# Reading the interface between a helical minibinder and a Rhodococcus PE domain protein

The binder covered a long, mostly helical surface of the PE domain-containing protein from Rhodococcus sp. WMMA185. Valines, leucines and alanines lined its middle, with a phenylalanine at one end and a histidine at the other. Every structure and binding outcome here was computed rather than measured.

Target sequence: MVQVEPDKVRDLAERTRRSGDRVGELAPVTDGVSPIPAMTGSAFAAALEDTALAVDRVVAYHRDVLHEFAGQAEQNAIRYEQTDNDNALSLNEVSLR

Starting binder, 76 residues: DIEVLKKQIKIIKKLLKKTSNEKHRAEAKAAIKFAKKALKKIEIIESIDPNSKKVKILIKKIKRLLKLLIEEMKKS

A model of the two together, with the target as the first chain:
Amino acid sequence: MVQVEPDKVRDLAERTRRSGDRVGELAPVTDGVSPIPAMTGSAFAAALEDTALAVDRVVAYHRDVLHEFAGQAEQNAIRYEQTDNDNALSLNEVSLR
Amino acid sequence: DIEVLKKQIKIIKKLLKKTSNEKHRAEAKAAIKFAKKALKKIEIIESIDPNSKKVKILIKKIKRLLKLLIEEMKKS
């Protein structure tokens, strides 16, 4: 079985987290709103507001998925490092005896 | 296809210069501001996940929205 390299997993996690940050760094489309998108009584204004909410939902979805994946990869890298350290310490103890 | 959205924004900008209808002017300004912001976010997402089904549906929704405005502005 091929062992996972913790440094490669950590690098993937960092790149993924930066991608999620890029997706989420721009202000919501609904932020800083002129009155027109919030106005009632205009069919276009209502459709614009609905569409703006849909954009923000899709952005949030992609950001959250990327951040969750990055977090899992980071935790996996930590677990692999702990296993390697435990094995190295156990071997050193045997050698000293 | 984000190229269609960019063309629609250009058309709305041209119509905005020609119309004196204050409702259409307000709607066009709001649409241009919205579409520019939405395109920036979409381009970032597409650079990461070019086959996102959610983004494809979103682009179609935006295209339909801008088409409605263009048709309405041309009626006046």

The binder's second and third helices lay along this surface. Binder F34 and L58 covered the middle around target V55, binder A31, L65 and L69 met target F44, and binder I45 and S52 reached target H62. Each variant was built on the current lead, initially the starting design, and compared with it. All replacements were in the binder.

## 1. K14→R/K61→R/K67→S

Variant K14→R/K61→R/K67→S was predicted to preserve affinity. Positions 14 and 67 had no lasting target contact before or after. In helix 3, K61 had formed a salt bridge with target D50 and rested against T51 and A54, whereas the arginine sat near the like-charged target R57. That looked unfavorable, but the combination showed no net cost. The lead stayed unchanged.

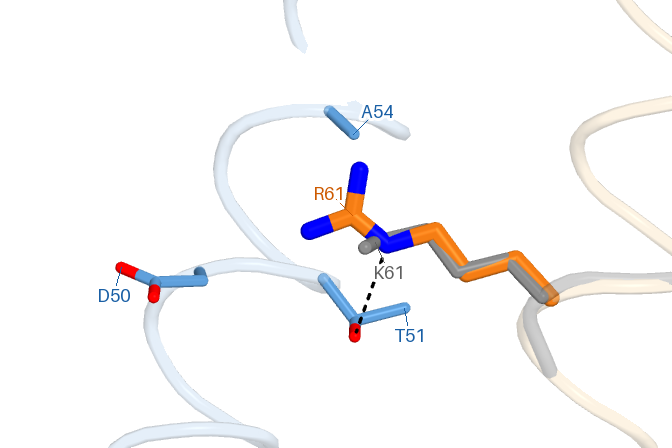
K61→R beside target D50, T51 and A54, with the old side chain gray, the new one orange and target residues blue. The close-ups each come from a single predicted structure, whose polar contacts are dashed; the text follows the consensus of the predictions, so the two can differ.

## 2. K40→R

In the model, K40→R made the binder hold the target no differently. Both side chains leaned on target L26 from helix 2, as one might expect of two long, positively charged residues. The replacement was not kept.

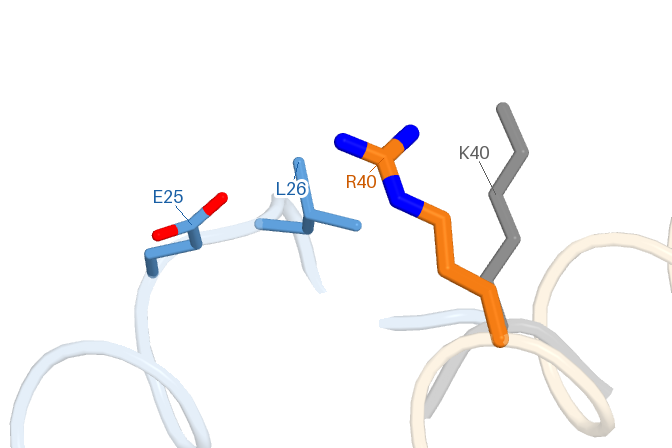
K40→R with target E25 and L26.

## 3. A31→G

Here was the deal with A31→G: predicted binding was about the same. The alanine methyl in helix 2 had sat against target F44, while glycine only grazed the ring. This design seemed to tolerate the loss, and the lead retained alanine.

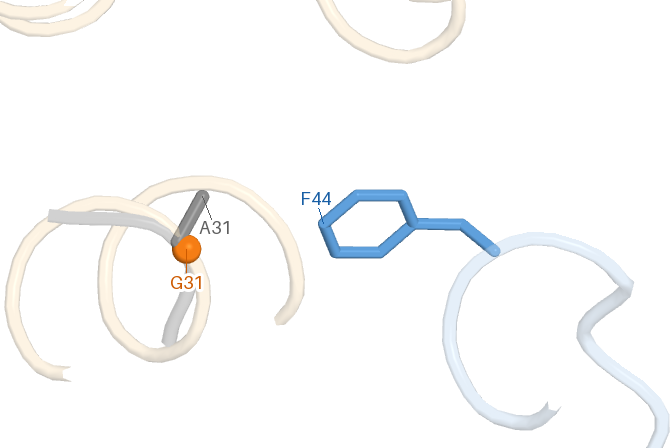
A31→G next to target F44.

## 4. L58→I

Variant L58→I was computed to be affinity-preserving. Isoleucine covered the same target A54, V55 and V58 from helix 3. Target V55 also gained binder I62 as a partner and lost binder A38, suggesting an even trade of hydrophobic contact. Leucine stayed.

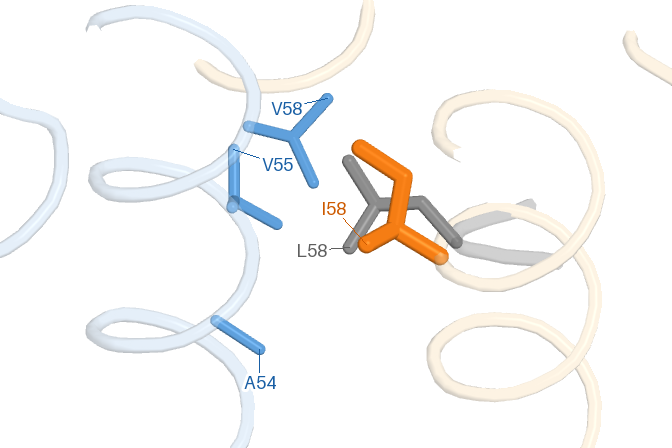
L58→I against target A54, V55 and V58.

## 5. A30→K/F34→Y/K40→E

Together, A30→K/F34→Y/K40→E made predicted binding worse. In helix 2, K30 reached target V33 and L48 and formed a salt bridge with E49, where alanine had made only glancing contacts. Y34 hydrogen-bonded to target E49 and added T30 and V33, but gave up phenylalanine's contacts with T51 and V55. E40 still touched target L26, while binder K61 left target T51 and A54.

The new polar bonds may not have repaid the lost central packing, though no single replacement could be blamed. All three were dropped.

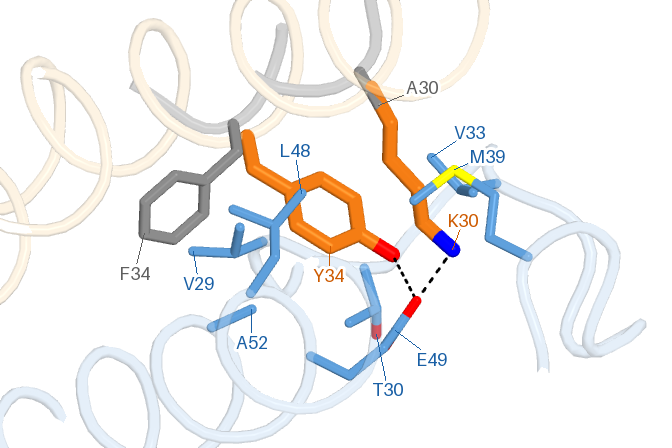
F34→Y and A30→K among target V29, V33, L48, E49 and A52.

## 6. L58→W

With L58→W, the story was far weaker predicted binding. Tryptophan kept target V55 and V58 and exchanged A54 for V59. Binder F34 and A38 both lost target V55, and binder S52 lost its hydrogen bond to target H62, although binder K41 gained a salt bridge to target D56. The bulky indole probably pushed neighboring residues off the surface. It was discarded.

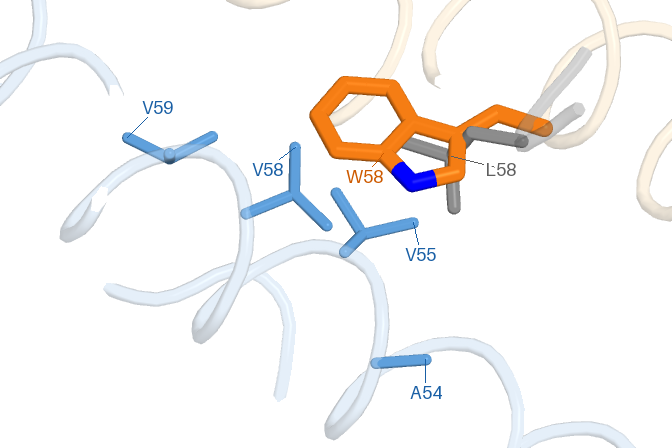
L58→W with target A54, V55, V58 and V59.

## 7. D49→M

Variant D49→M was predicted to enhance affinity. In the loop between helices 2 and 3, aspartate had hardly reached target H62. Methionine settled against target H62 and L66, and binder S52 also packed against that histidine. A flexible, nonpolar side chain plausibly suited this patch better than a carboxylate, which is costly to remove from water. This variant became the current lead.

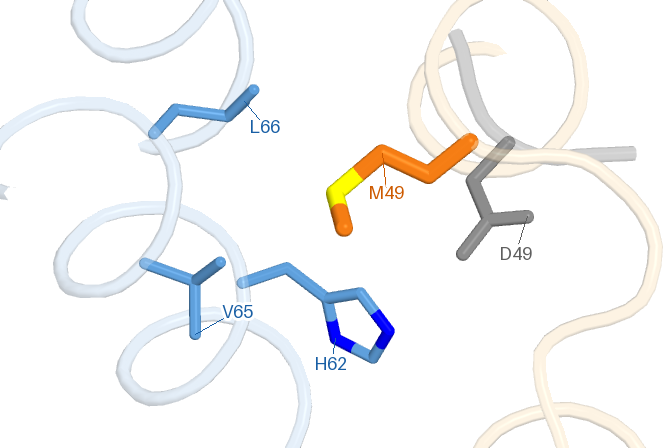
D49→M beside target H62, V65 and L66.

## 8. E22→P

E22→P made no difference to modelled binding. Both residues merely brushed target A38. Proline often disrupts helices, but its place near the start of helix 2 may have made it tolerable. It was not carried forward.

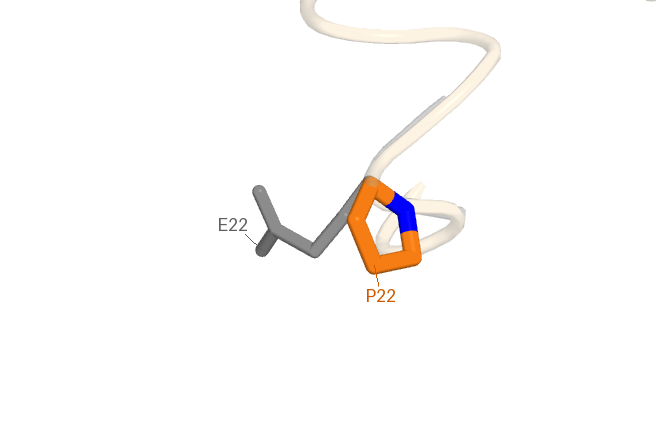
E22→P, with no target residue near enough to be drawn.

## 9. E27→K/A30→I/I44→L

The upshot for E27→K/A30→I/I44→L was about the same predicted binding. Along helix 2, K27 kept target M39 and F44 but lost glutamate's hydrogen bond to S42. Position 30 moved from target M39 to V33 and L48, and position 44 added target R22 to its V23 contact. Binder K37 also picked up target V29. Gains and losses may have cancelled, and the current lead stood.

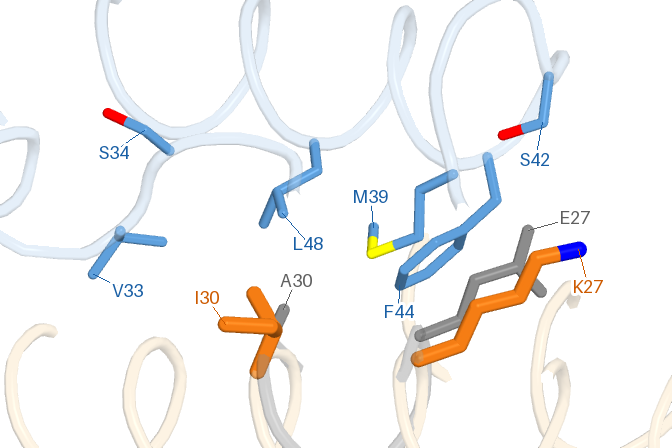
E27→K and A30→I with target V33, M39, S42, F44 and L48.

## 10. L65→H

Variant L65→H came out as affinity-lowering in the prediction. Leucine in helix 3 had spanned target F44, A47, L48 and T51. Histidine kept A47 and T51, hydrogen-bonding to the latter, but lost the two large hydrophobic partners. Binder K33 and K37 gained target G32 and V29 respectively, while binder K61 lost target A54. The hydrogen bond was apparently a poor substitute for nonpolar burial, and leucine stayed.

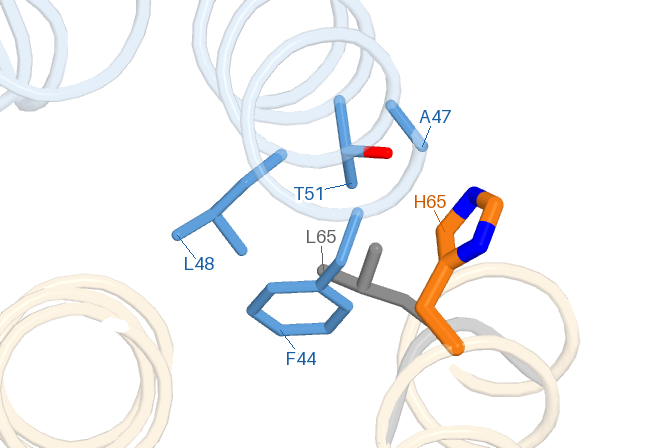
L65→H against target F44, A47, L48 and T51.

## 11. E27→A/M49→T/I62→W

E27→A/M49→T/I62→W left the binder far worse at binding in the model. No reliable placement emerged, so the new contacts were unknown. Previously, E27 had engaged target M39, S42 and F44, M49 had covered target H62 and L66, and I62 in helix 3 had skimmed target T51 and V55. Shortening two contacting side chains or crowding the center with tryptophan could each have contributed. None was kept.

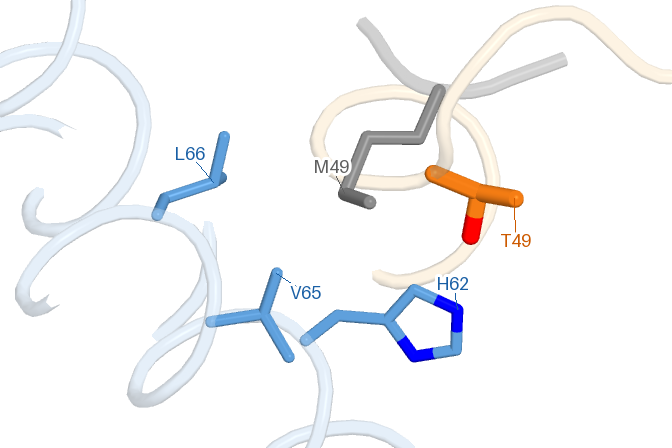
M49→T near target H62, V65 and L66, with the variant laid onto the earlier design's pose.

## 12. K41→F

The deal with K41→F was weaker predicted binding. Lysine in helix 2 had hydrogen-bonded to the backbone of target L26 and A27 while lying against L26, V29 and V59. Phenylalanine could not make those bonds and contacted target V23, L26, V58, V59 and H62.

Binder K37 gained target V29, but binder I45, S52 and K61 lost packing against target V59, H62 and A54 respectively. The ring may have intruded on its neighbors' space, and it was rejected.

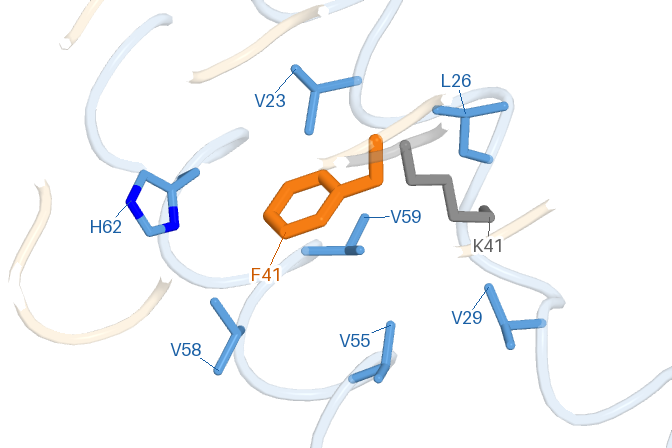
K41→F among target V23, L26, V29, V58, V59 and H62.

## 13. A31→G

Variant A31→G, now made on the lead carrying M49, was predicted to lower affinity sharply. Alanine had again rested on target F44, but the glycine variant could not be placed with confidence. Glycine removes a methyl and can loosen a helix, yet it had been tolerated in variant 3. The contacts did not explain the difference. Alanine stayed.

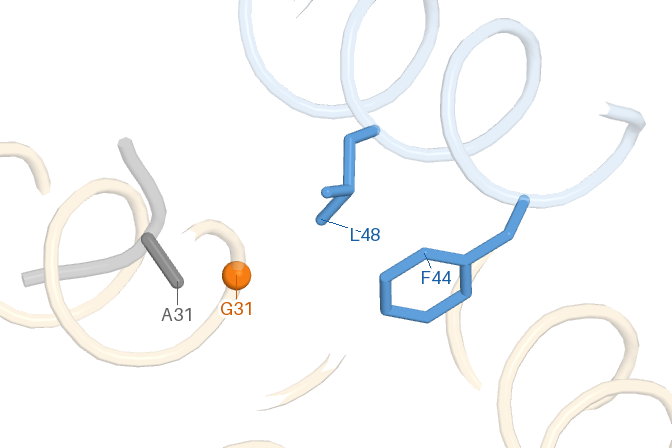
A31→G with target F44 and L48.

## 14. I45→F/L65→M/L69→F

I45→F/L65→M/L69→F made computed binding far worse. The binder adopted a different pose, roughly trading ends. Position 45 moved from target V23, V59 and H62 to F44, A47 and L48. Positions 65 and 69 left the target F44 patch, with M65 meeting target L26, P28, V29 and V59, and F69 meeting target V23, V59 and H62. Hydrophobicity alone seemed insufficient to preserve the original fit, and the set was dropped.

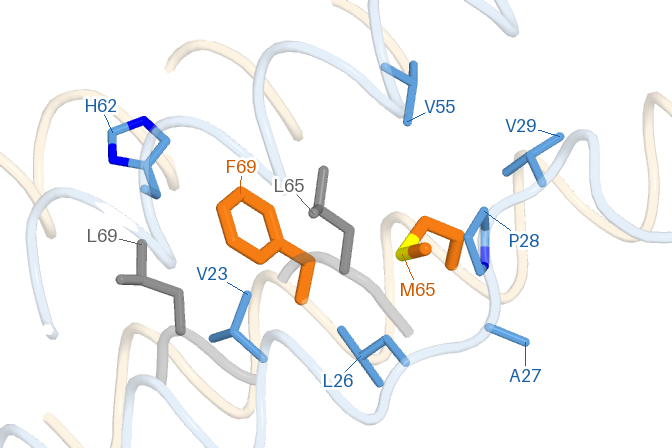
L65→M and L69→F near target V23, L26, P28, V29 and H62, with the old binder laid onto the new pose.

## 15. A38→L/M49→T/L58→V

For A38→L/M49→T/L58→V, the bottom line was much weaker predicted binding. Binder position 38 still touched target V55, but T49 scarcely reached target H62 and L66, and position 58 retained only target V55. Binder F34 traded target V55 for V33, binder K33 gained target G32, and binder K61 lost target T51 and its bridge to D50. Shorter side chains at 49 and 58 plausibly thinned the packing, though the effects were not separated. The current lead held.

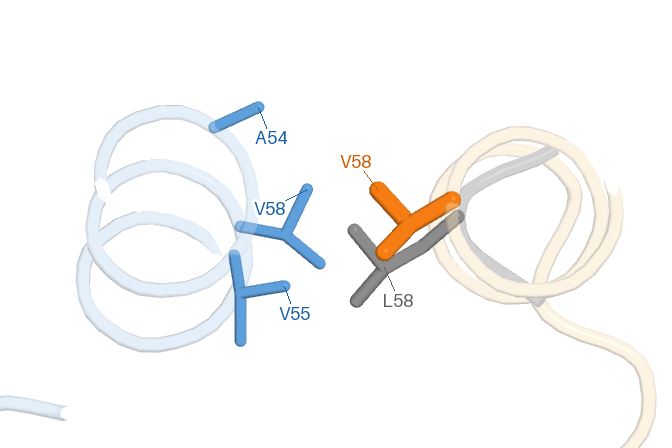
L58→V beside target A54, V55 and V58.

## 16. L69→Y

Variant L69→Y was modelled as strongly affinity-lowering. Leucine late in helix 3 had leaned on target F44, and with tyrosine no dependable binding arrangement was found. The larger ring or its hydroxyl may have fitted poorly, but there were no trustworthy new contacts to confirm that. Leucine was retained.

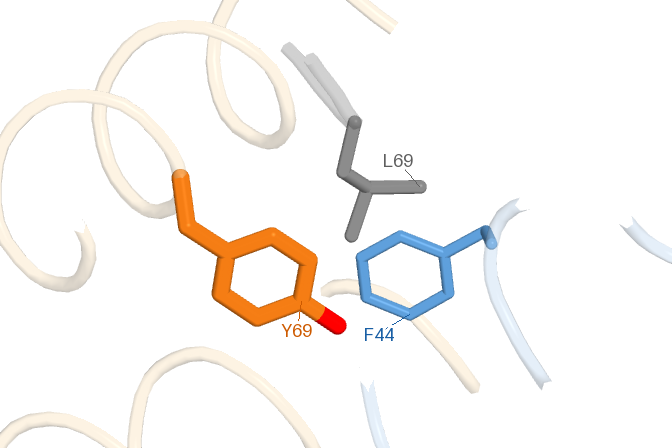
L69→Y by target F44, with the variant superimposed on the earlier design's pose.

## 17. D1→S/K41→A/K53→Q

According to the prediction, D1→S/K41→A/K53→Q made the binder hold the target better. Position 1 at the terminus and position 53 in helix 3 had no persistent target contact in either form. A41 gave up lysine's backbone hydrogen bonds and only brushed target L26 and V59. Binder K33 gained target G32, while binder I44 lost target V23.

These contacts did not explain the gain. Alanine favors helices and avoids partly burying a charge, but the other two replacements could also have mattered. All three joined M49 in the current lead.

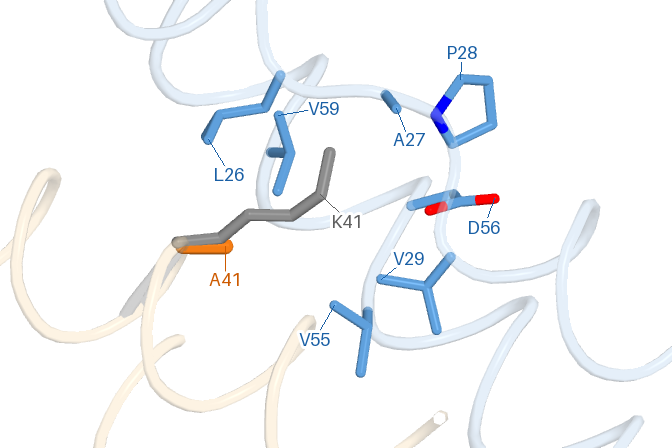
K41→A with target L26, A27, V29, D56 and V59.

## 18. K23→R

As for K23→R, it was expected to bind about the same. Early in helix 2, arginine kept lysine's contact with target S42 and added a hydrogen bond to the backbone of target T40. At the interface's edge, competition from water may have made that bond worth little. It was not adopted.

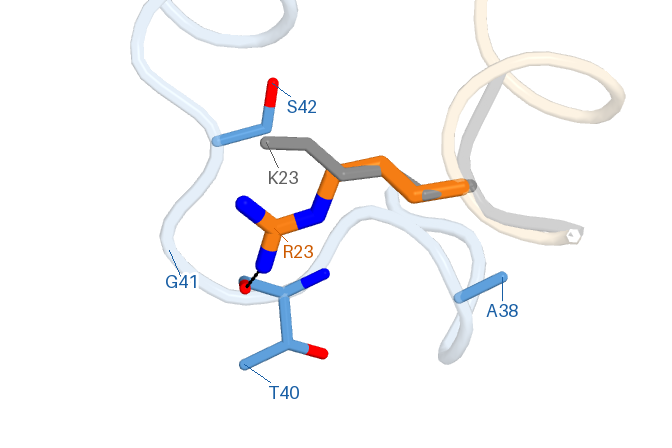
K23→R beside target A38, T40, G41 and S42.

## 19. A38→M

Variant A38→M was predicted to leave affinity about level. Alanine in helix 2 had touched only target V55, while methionine also reached V29, T51 and A52. However, binder F34 lost target T51 and binder K61 lost target A54, so the packing seemed mostly redistributed. The current lead was unchanged.

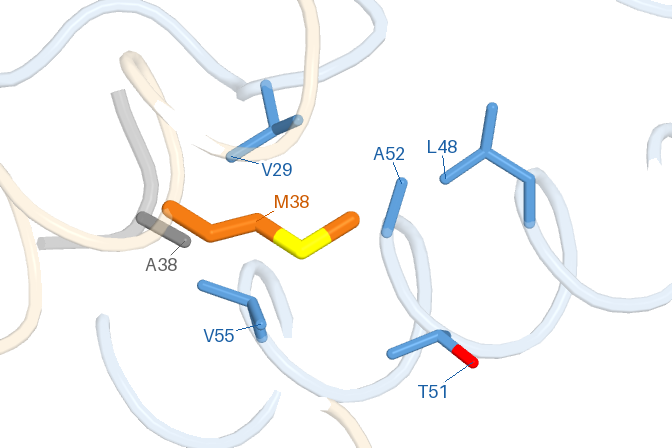
A38→M among target V29, L48, T51, A52 and V55.

## The overall best design

The best design came from variant 17 and carried D1→S/K41→A/D49→M/K53→Q. It was predicted to bind far better than the start, with a confidently modelled interface.

Final sequence: SIEVLKKQIKIIKKLLKKTSNEKHRAEAKAAIKFAKKALKAIEIIESIMPNSQKVKILIKKIKRLLKLLIEEMKKS

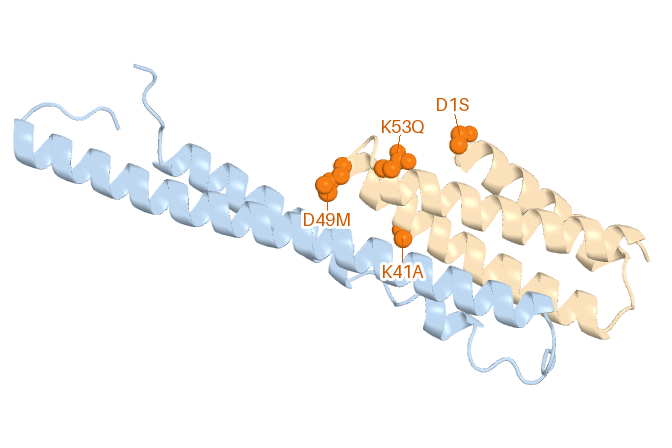
The whole final complex, with the target pale blue, the binder pale orange and side chains that differ from the start as orange spheres.

## What this target wanted from a binder

The predictions favored a continuous, closely fitted hydrophobic face. Binder F34, A38 and L58 covered the center around target V55. Binder A31, L65 and L69 gathered around target F44, while binder I45, I48 and M49 covered the end bearing target H62 and L66. Methionine at 49 was the only replacement to improve predicted binding on its own, which argued for a long, nonpolar side chain there. Small alanine at 41 was favored too, though only as part of a set.

Polar links ran from binder E27, S52 and K61 to target S42, H62 and D50 respectively. The first and last could be lost in combined variants without a net predicted cost, and an extra hydrogen bond from position 23 brought no gain.

The models tolerated isoleucine at 58 and methionine at 38, but disfavored tryptophan at 58, phenylalanine at 41, tyrosine at 69 and histidine at 65. Glycine at 31 was risky, being tolerated in only one of two backgrounds. Overall, they favored keeping F34 among aliphatic side chains sized to the surface, and avoiding new rings or polar bonds that came at the expense of existing packing.